The target was effector-associated constant component EACC1, from Micromonosporaceae.

Target sequence: MPTTITIDSTEPEIFALADWCRRDDTLRTARIAPVSNRAAEPGAMGLLSDSLQVVSDHEALLTAVATTVGVWLGTRHRRTRIRVRHGERSVEIDTGHLKDPEKIASFITRQLDPARDADKD

Starting minibinder sequence: SLRRLFDRFYREEVRDVPDELVRRLFREYGDEVMREARRKGGGLTVRDLLRLRRRHIERNADRITDEQENRLGFLQYQFVKRYRRAAAA

Here is the predicted structure of the unmutated complex.
Amino acid sequence: MPTTITIDSTEPEIFALADWCRRDDTLRTARIAPVSNRAAEPGAMGLLSDSLQVVSDHEALLTAVATTVGVWLGTRHRRTRIRVRHGERSVEIDTGHLKDPEKIASFITRQLDPARDADKD
Amino acid sequence: SLRRLFDRFYREEVRDVPDELVRRLFREYGDEVMREARRKGGGLTVRDLLRLRRRHIERNADRITDEQENRLGFLQYQFVKRYRRAAAA
């Protein structure tokens, strides 16, 4: 079954991240789609694309997304705040508090990996 | 060598980028990477390359748009990935 990872942010940041993800070799086979969190309002004027869906059958999708997002967040000049969702799990990242790309990627992976709960501890 | 890796990456990933300023700034980053490697007398770590990338972006932030920053930063990151693969082999 395909895996879906969703990133919530502001519309400009979502388009920047979408462009970044579409060019990344590890995500080239994934479907990258900006979407709206508020899709339930028919006839609403002006839909903001404030979320990004990354969809793939790739078993390591979470790791690939976490790494890509971590580098993107950690190297941006601008302070950036996002939420990453996988199933019922979510994590928020604010580069005012954490900027190291490897630490960001590890944090996202550990918080969102459902297999982590299956370990004996 | 680092120069050969950079020249190959540039040909494959940067040459066809439409934005001339992005291409020029990427080449400048590469020149800085090569100068730093010579100054240190050896190979650079991935962390070194990411630090140089951050400094390069900070120096140019007032003269580039967010879109240019995103594209330049992506190219620099992709070069770092290529370097990491080459170093692991």

All structures and binding effects described here were inferred by computation, and none was measured.

## Design 1: position 70

Mutating asparagine 70 to aspartate, in the binder's fourth helix, lowered computed binding relative to the starting design, the initial reference. Asn70 had hydrogen-bonded to the target's Trp72 and Ala16 backbone, whereas the mutant could not be placed confidently. Aspartate probably suffered from losing the amide's hydrogen-bond donor and bringing negative charge near target Asp19.

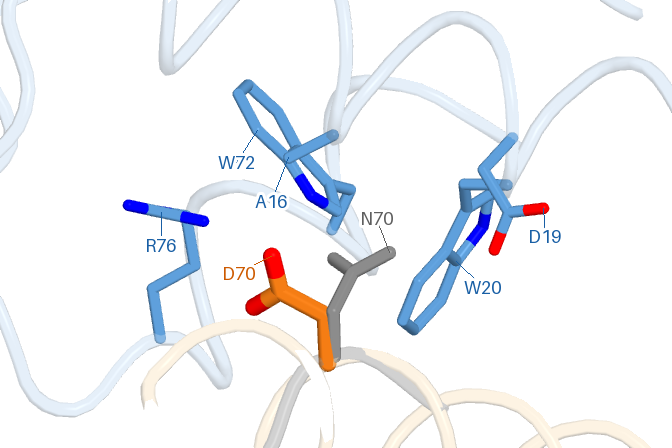
Asparagine 70 to aspartate, overlaid on the reference pose near target Ala16, Asp19 and Trp72, with the old side chain gray, the new one orange and target residues blue. Throughout, dashed lines are the polar contacts of just the one model drawn; the description keeps to bonds found in a majority of the models.

## Design 2: position 61

With alanine 61 changed to lysine, the design was expected to be a weaker binder. Ala61, in the third helix, had rested against target His77, and the mutant had no reliable binding geometry. A long, charged side chain may have fitted poorly where a methyl group had sufficed.

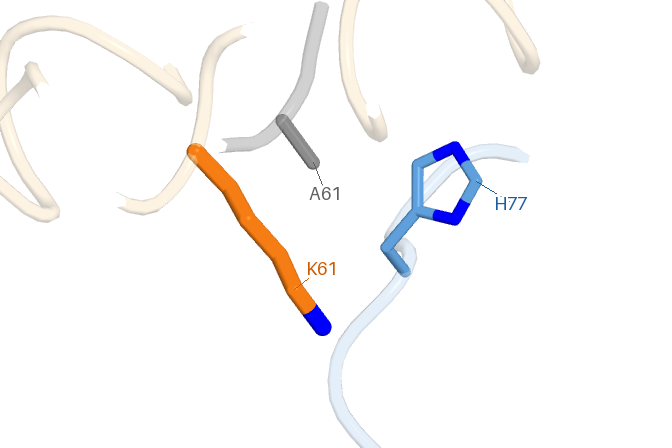
Alanine 61 to lysine, beside target His77.

## Design 3: positions 66, 69 and 74

Aspartate 66 to arginine, glutamate 69 to tryptophan and phenylalanine 74 to lysine together reduced computed binding. In the reference, Asp66 formed a salt bridge with target Arg78, Glu69 hydrogen-bonded to the target's His77 backbone, and Phe74 lay against target Trp20, Arg23 and Asp24. The mutant's placement was uncertain. Charge reversal, added bulk or the lost ring could each have been responsible.

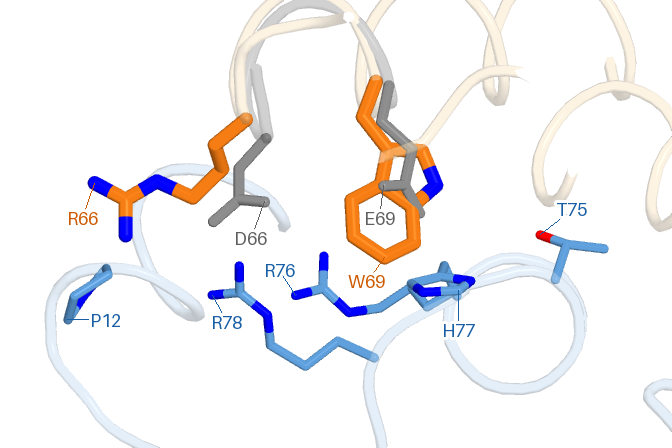
Glutamate 69 to tryptophan and aspartate 66 to arginine, overlaid on the reference pose near target Arg76, His77 and Arg78.

## Design 4: position 50

Changing leucine 50 to tyrosine, in the third helix, raised computed binding, and this design became the reference. Neither side chain made steady contact with the target, although binder Tyr77 gained a hydrogen bond to target Asp24. The benefit may have been indirect, since the contacts at position 50 did not explain it.

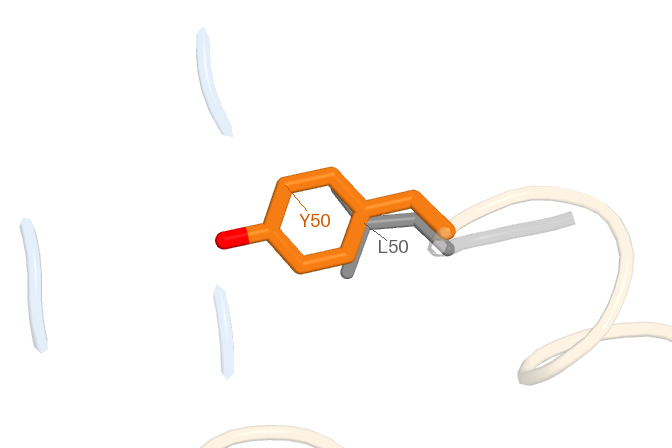
Leucine 50 to tyrosine, with no target residue close enough to draw.

## Design 5: positions 46, 83 and 84

Valine 46 to threonine, tyrosine 83 to leucine and arginine 84 to lysine gave a design expected to bind more strongly, and all were kept. None of the old residues had touched the target steadily. Now Thr46 leaned on target Glu102, Lys84 grazed it, and binder Tyr50 settled against target Pro101, while Leu83 stayed out of contact. The wider interface may have helped, but no single mutation could be credited.

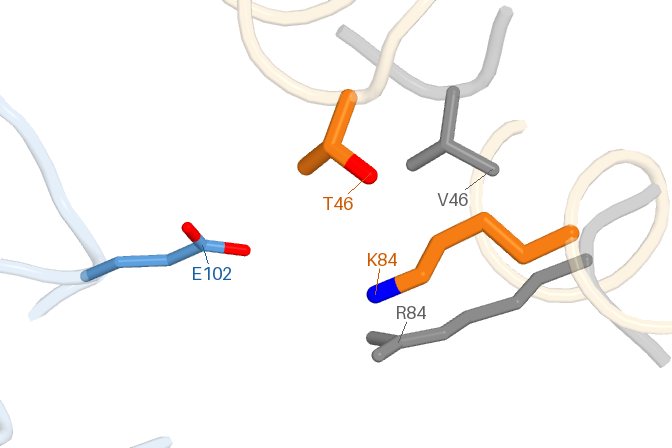
Valine 46 to threonine and arginine 84 to lysine, near target Glu102.

## Design 6: position 74

Computed binding fell sharply when phenylalanine 74 became tyrosine. The phenyl ring had covered target Trp20, Arg23 and Asp24, but with tyrosine no dependable complex emerged. The only addition was a hydroxyl, suggesting that this site lacked either room or a hydrogen-bonding partner for it.

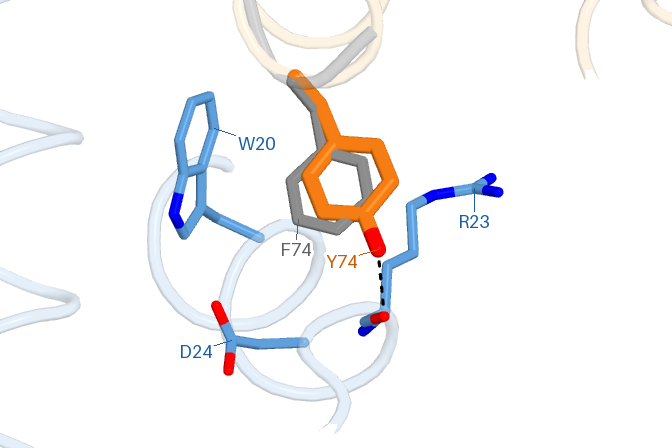
Phenylalanine 74 to tyrosine, beside target Trp20, Arg23 and Asp24.

## Design 7: positions 50, 57 and 70

Combining tyrosine 50 to phenylalanine, isoleucine 57 to valine and asparagine 70 to aspartate produced a much weaker predicted binder. Tyr50 had contacted target Pro101 and Glu102, Ile57 had brushed target Thr75 and His77, and Asn70 had supplied its hydrogen bonds. The mutant's pose was unresolved. Since Asp70 had already been unfavorable alone, little could be concluded about the other mutations.

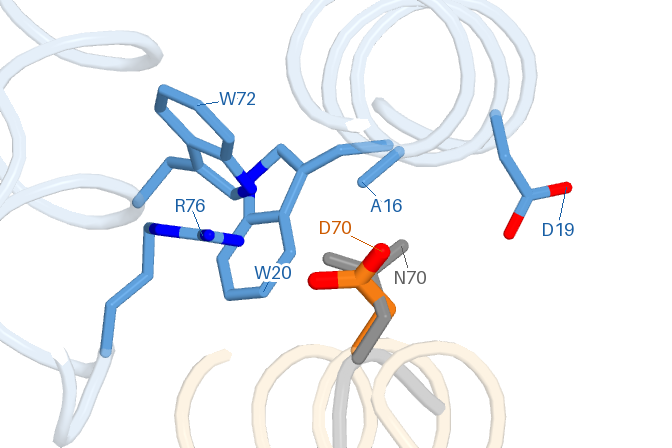
Asparagine 70 to aspartate, overlaid on the reference pose near target Ala16, Asp19 and Trp72.

## Design 8: position 74

Replacing phenylalanine 74 with leucine sent computed binding down. Leucine still met target Trp20 and Arg23 but no longer reached Asp24, and a new salt bridge between binder Arg47 and target Asp100 did not compensate. Together with the tyrosine result, this suggested a preference for a flat, nonpolar ring of phenylalanine's size.

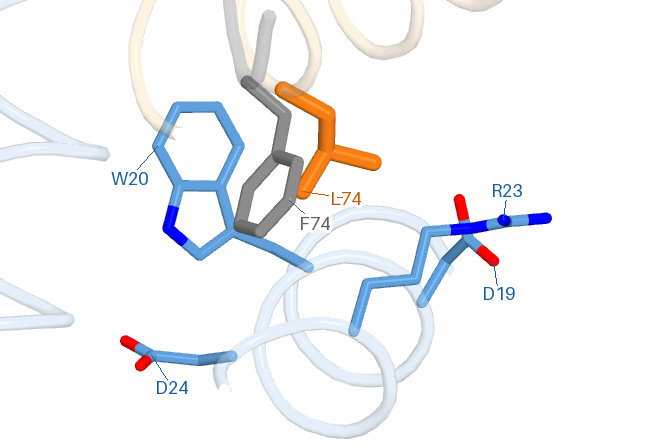
Phenylalanine 74 to leucine, near target Trp20, Arg23 and Asp24.

## Design 9: position 69

The mutation of glutamate 69 to lysine was expected to make a far weaker binder. Glu69 had hydrogen-bonded to both the backbone and side chain of target His77, which lysine only skimmed. Neighboring binder Asn70 also lost its hold on target Ala16 and Trp72. A positive charge probably suited this loop poorly, as the target's His77 lies between Arg76 and Arg78.

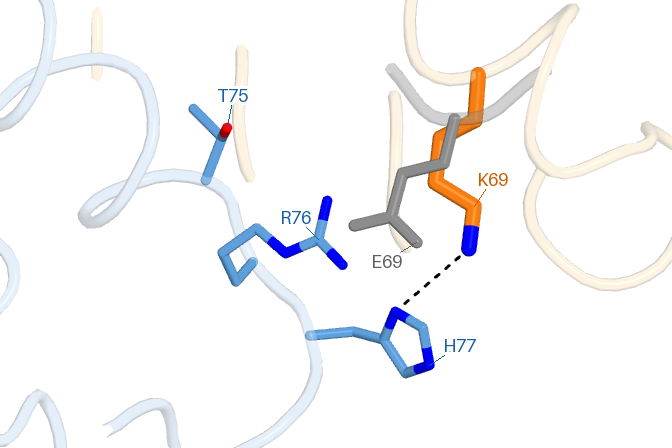
Glutamate 69 to lysine, near target Thr75, Arg76 and His77.

## Design 10: position 70

Asparagine 70 to aspartate, made alone in the current reference, caused a large drop in computed binding. Once more, hydrogen bonds to target Ala16 and Trp72 gave way to an uncertain pose. Aspartate is nearly the same size as asparagine, so charge and hydrogen bonding were likelier causes than crowding.

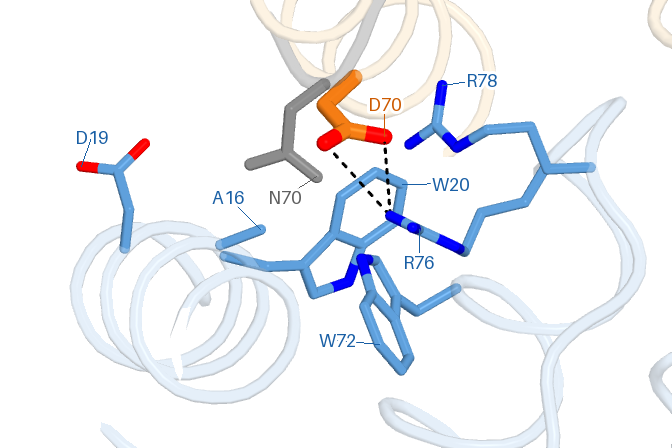
Asparagine 70 to aspartate, among target Ala16, Asp19, Trp20 and Trp72.

## Design 11: position 73

Exchanging glycine 73 for tryptophan lowered computed binding greatly. Gly73, in the fourth helix, had made light contact with target Trp20 and Thr75, and the mutant found no convincing position on the target. The helix probably approached too closely here to accommodate an indole ring.

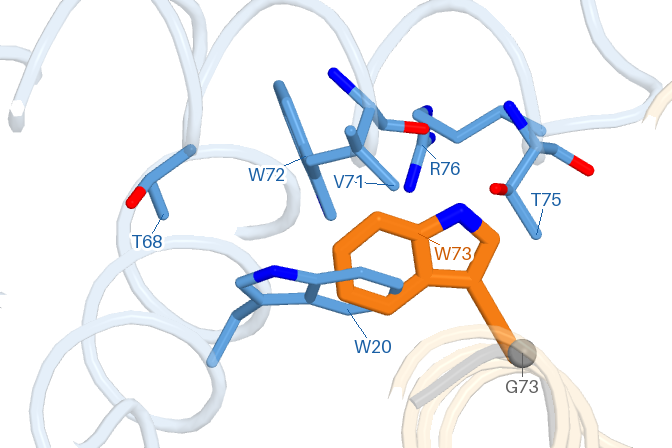
Glycine 73 to tryptophan, overlaid on the reference pose near target Trp20, Trp72 and Thr75.

## Design 12: position 70

With asparagine 70 mutated to glutamine, the design was expected to be a much stronger binder, and it became the reference. Gln70 preserved the hydrogen bonds to the target's Ala16 backbone and Trp72, added one to Asp19, and nestled against Trp20. Elsewhere, binder Arg47 paired with target Asp100, while binder Arg71 lost contact with target Arg23. An extra methylene apparently extended the reach of the neutral amide that aspartate had lacked.

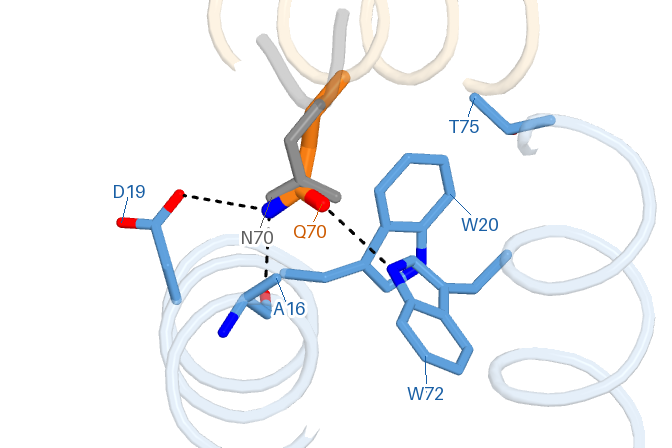
Asparagine 70 to glutamine, among target Ala16, Asp19, Trp20 and Trp72.

## Design 13: positions 50, 61, 69 and 74

Tyrosine 50 to isoleucine, alanine 61 to asparagine, glutamate 69 to alanine and phenylalanine 74 to glutamate together drove computed binding far down. Tyr50 had by then spanned target Val71, Pro101 and Glu102, Ala61 and Glu69 had engaged target His77, and Phe74 had covered the target's Trp20 patch. With all these sites altered and no trustworthy pose, the loss could not be apportioned.

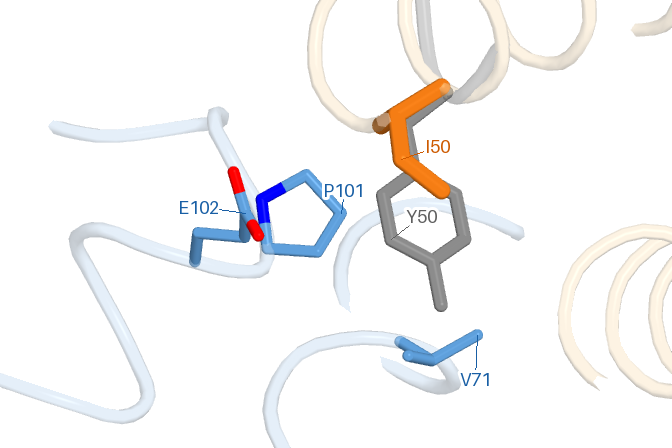
Tyrosine 50 to isoleucine, overlaid on the reference pose near target Val71, Pro101 and Glu102.

## Design 14: position 55

Turning arginine 55 into glutamate gave a much weaker predicted binder. Neither residue touched the target steadily, yet binder Tyr50 parted from target Glu102 and binder Arg54 from target Lys99. Reversing the charge may have shifted the third helix, but direct contacts offered no explanation.

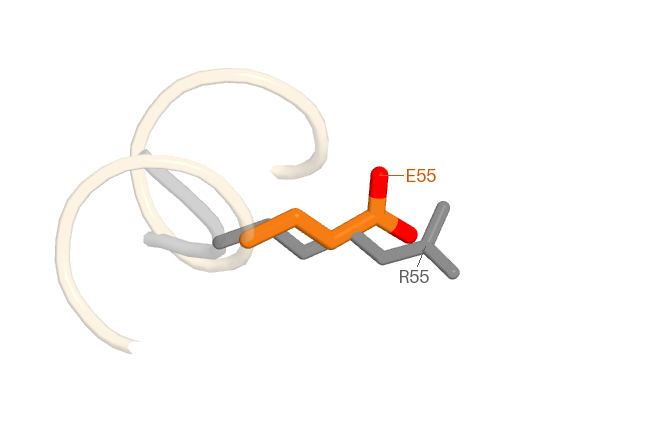
Arginine 55 to glutamate, with no target residue close enough to draw.

## Design 15: position 11

Computed binding went down when arginine 11, in the first helix, was shortened to alanine. This position had no steady target contact before or after. Binder Tyr50 lost contact with target Glu102 and binder Ile57 with target Thr75, so the effect was presumably indirect.

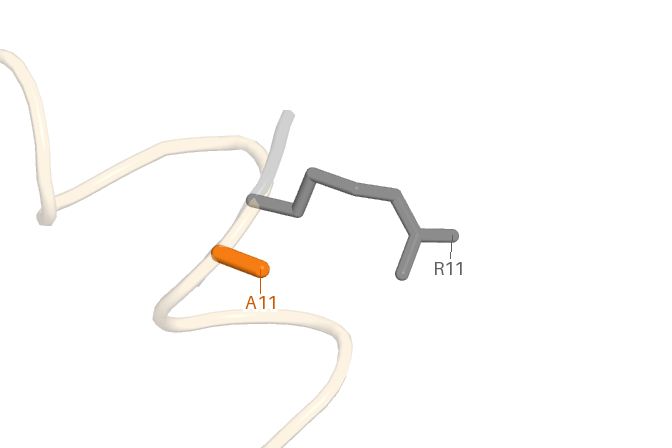
Arginine 11 to alanine, with no target residue close enough to draw.

## Design 16: position 50

Returning tyrosine 50 to leucine was expected to weaken binding greatly. Tyrosine had bridged target Val71, Pro101 and Glu102, whereas the leucine mutant had no well-defined pose. This agreed with design 4 and suggested that the larger aromatic side chain now supported the interface directly.

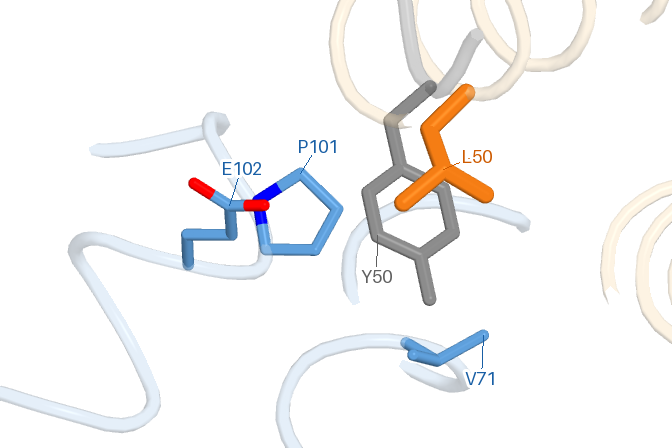
Tyrosine 50 to leucine, near target Val71, Pro101 and Glu102.

## Design 17: position 53

Mutating arginine 53 to histidine increased computed binding, making this design the reference. His53 still lay against target Thr75 but gave up arginine's hydrogen bonds to that residue and the target's Val71 backbone. Binder Tyr50 exchanged target Glu102 for Thr75, binder Ile57 moved from target Thr75 to His77, and binder Lys84 formed a salt bridge with target Glu102. Binder Arg54 also no longer sat close to the positive charge of target Lys99. The compact ring may have let its neighbors fit better, outweighing the lost hydrogen bonds.

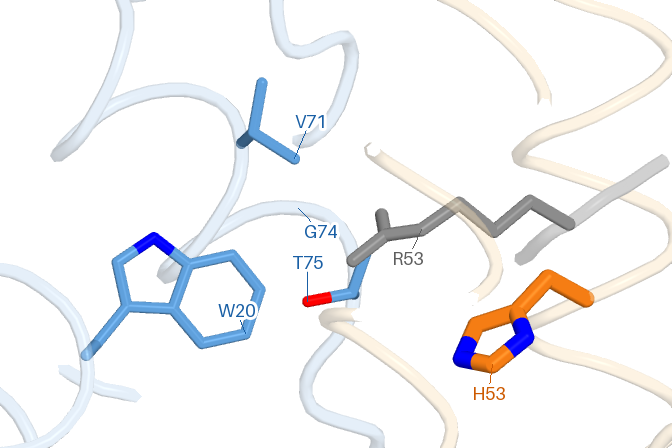
Arginine 53 to histidine, near target Val71, Gly74 and Thr75.

## Design 18: positions 11, 22, 69 and 76

Arginine 11 to alanine, valine 22 to isoleucine, glutamate 69 to aspartate and glutamine 76 to alanine yielded a stronger predicted binder, and all were retained. Asp69 kept its negative charge beside target Arg76 and its hydrogen bond to the target's His77 backbone, but lost the bond to that histidine's side chain. Ala76 gave up a faint contact with target Thr75, and positions 11 and 22 remained off the interface. These contacts did not explain the gain, and no mutation could be singled out, particularly as Ala11 had been unfavorable alone.

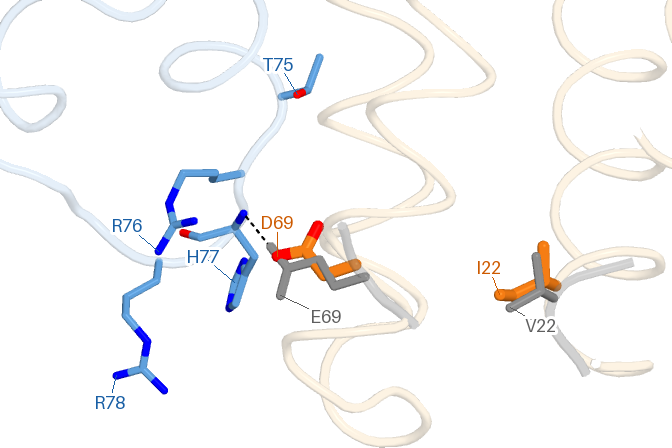
Glutamate 69 to aspartate and valine 22 to isoleucine, shown with target Thr75, Arg76, His77 and Arg78.

## What the predictions favored

Design 18 was the best overall, with a confidently modelled interface and much stronger computed binding than the start.

Its sequence: SLRRLFDRFYAEEVRDVPDELIRRLFREYGDEVMREARRKGGGLTTRDLYRLHRRHIERNADRITDEQDQRLGFLAYQFVKRLKRAAAA

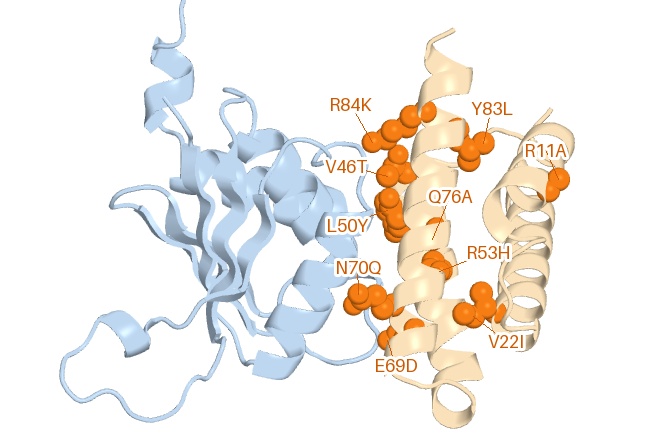
The whole final complex, with the target pale blue, the binder pale orange and side chains that differ from the start as orange spheres.

The binder's third and fourth helices carried the interface. Around target Trp20, the predictions favored a long, neutral amide at binder position 70, phenylalanine at 74 and a small residue at 73, where glycine was retained. Toward the target's Arg76–Arg78 loop, they favored an acid at binder position 69 and alanine over lysine at 61. Near target Val71, Thr75 and Pro101, they preferred tyrosine to leucine at binder position 50 and histidine to arginine at 53.

Other binder contacts were present but never tested by a single mutation. Tyr77 lay against target Trp20 and Val71 and hydrogen-bonded to Asp24. Salt bridges joined binder Arg47 to target Asp100, binder Asp66 to target Arg78, binder Lys81 to target Asp24 and Asp25, and binder Lys84 to target Glu102.

In the binder, the predictions disfavored aspartate at 70, lysine at 61 or 69, tryptophan at 73, and tyrosine or leucine at 74. They also argued against glutamate at 55, even though that position made no steady contact with the target.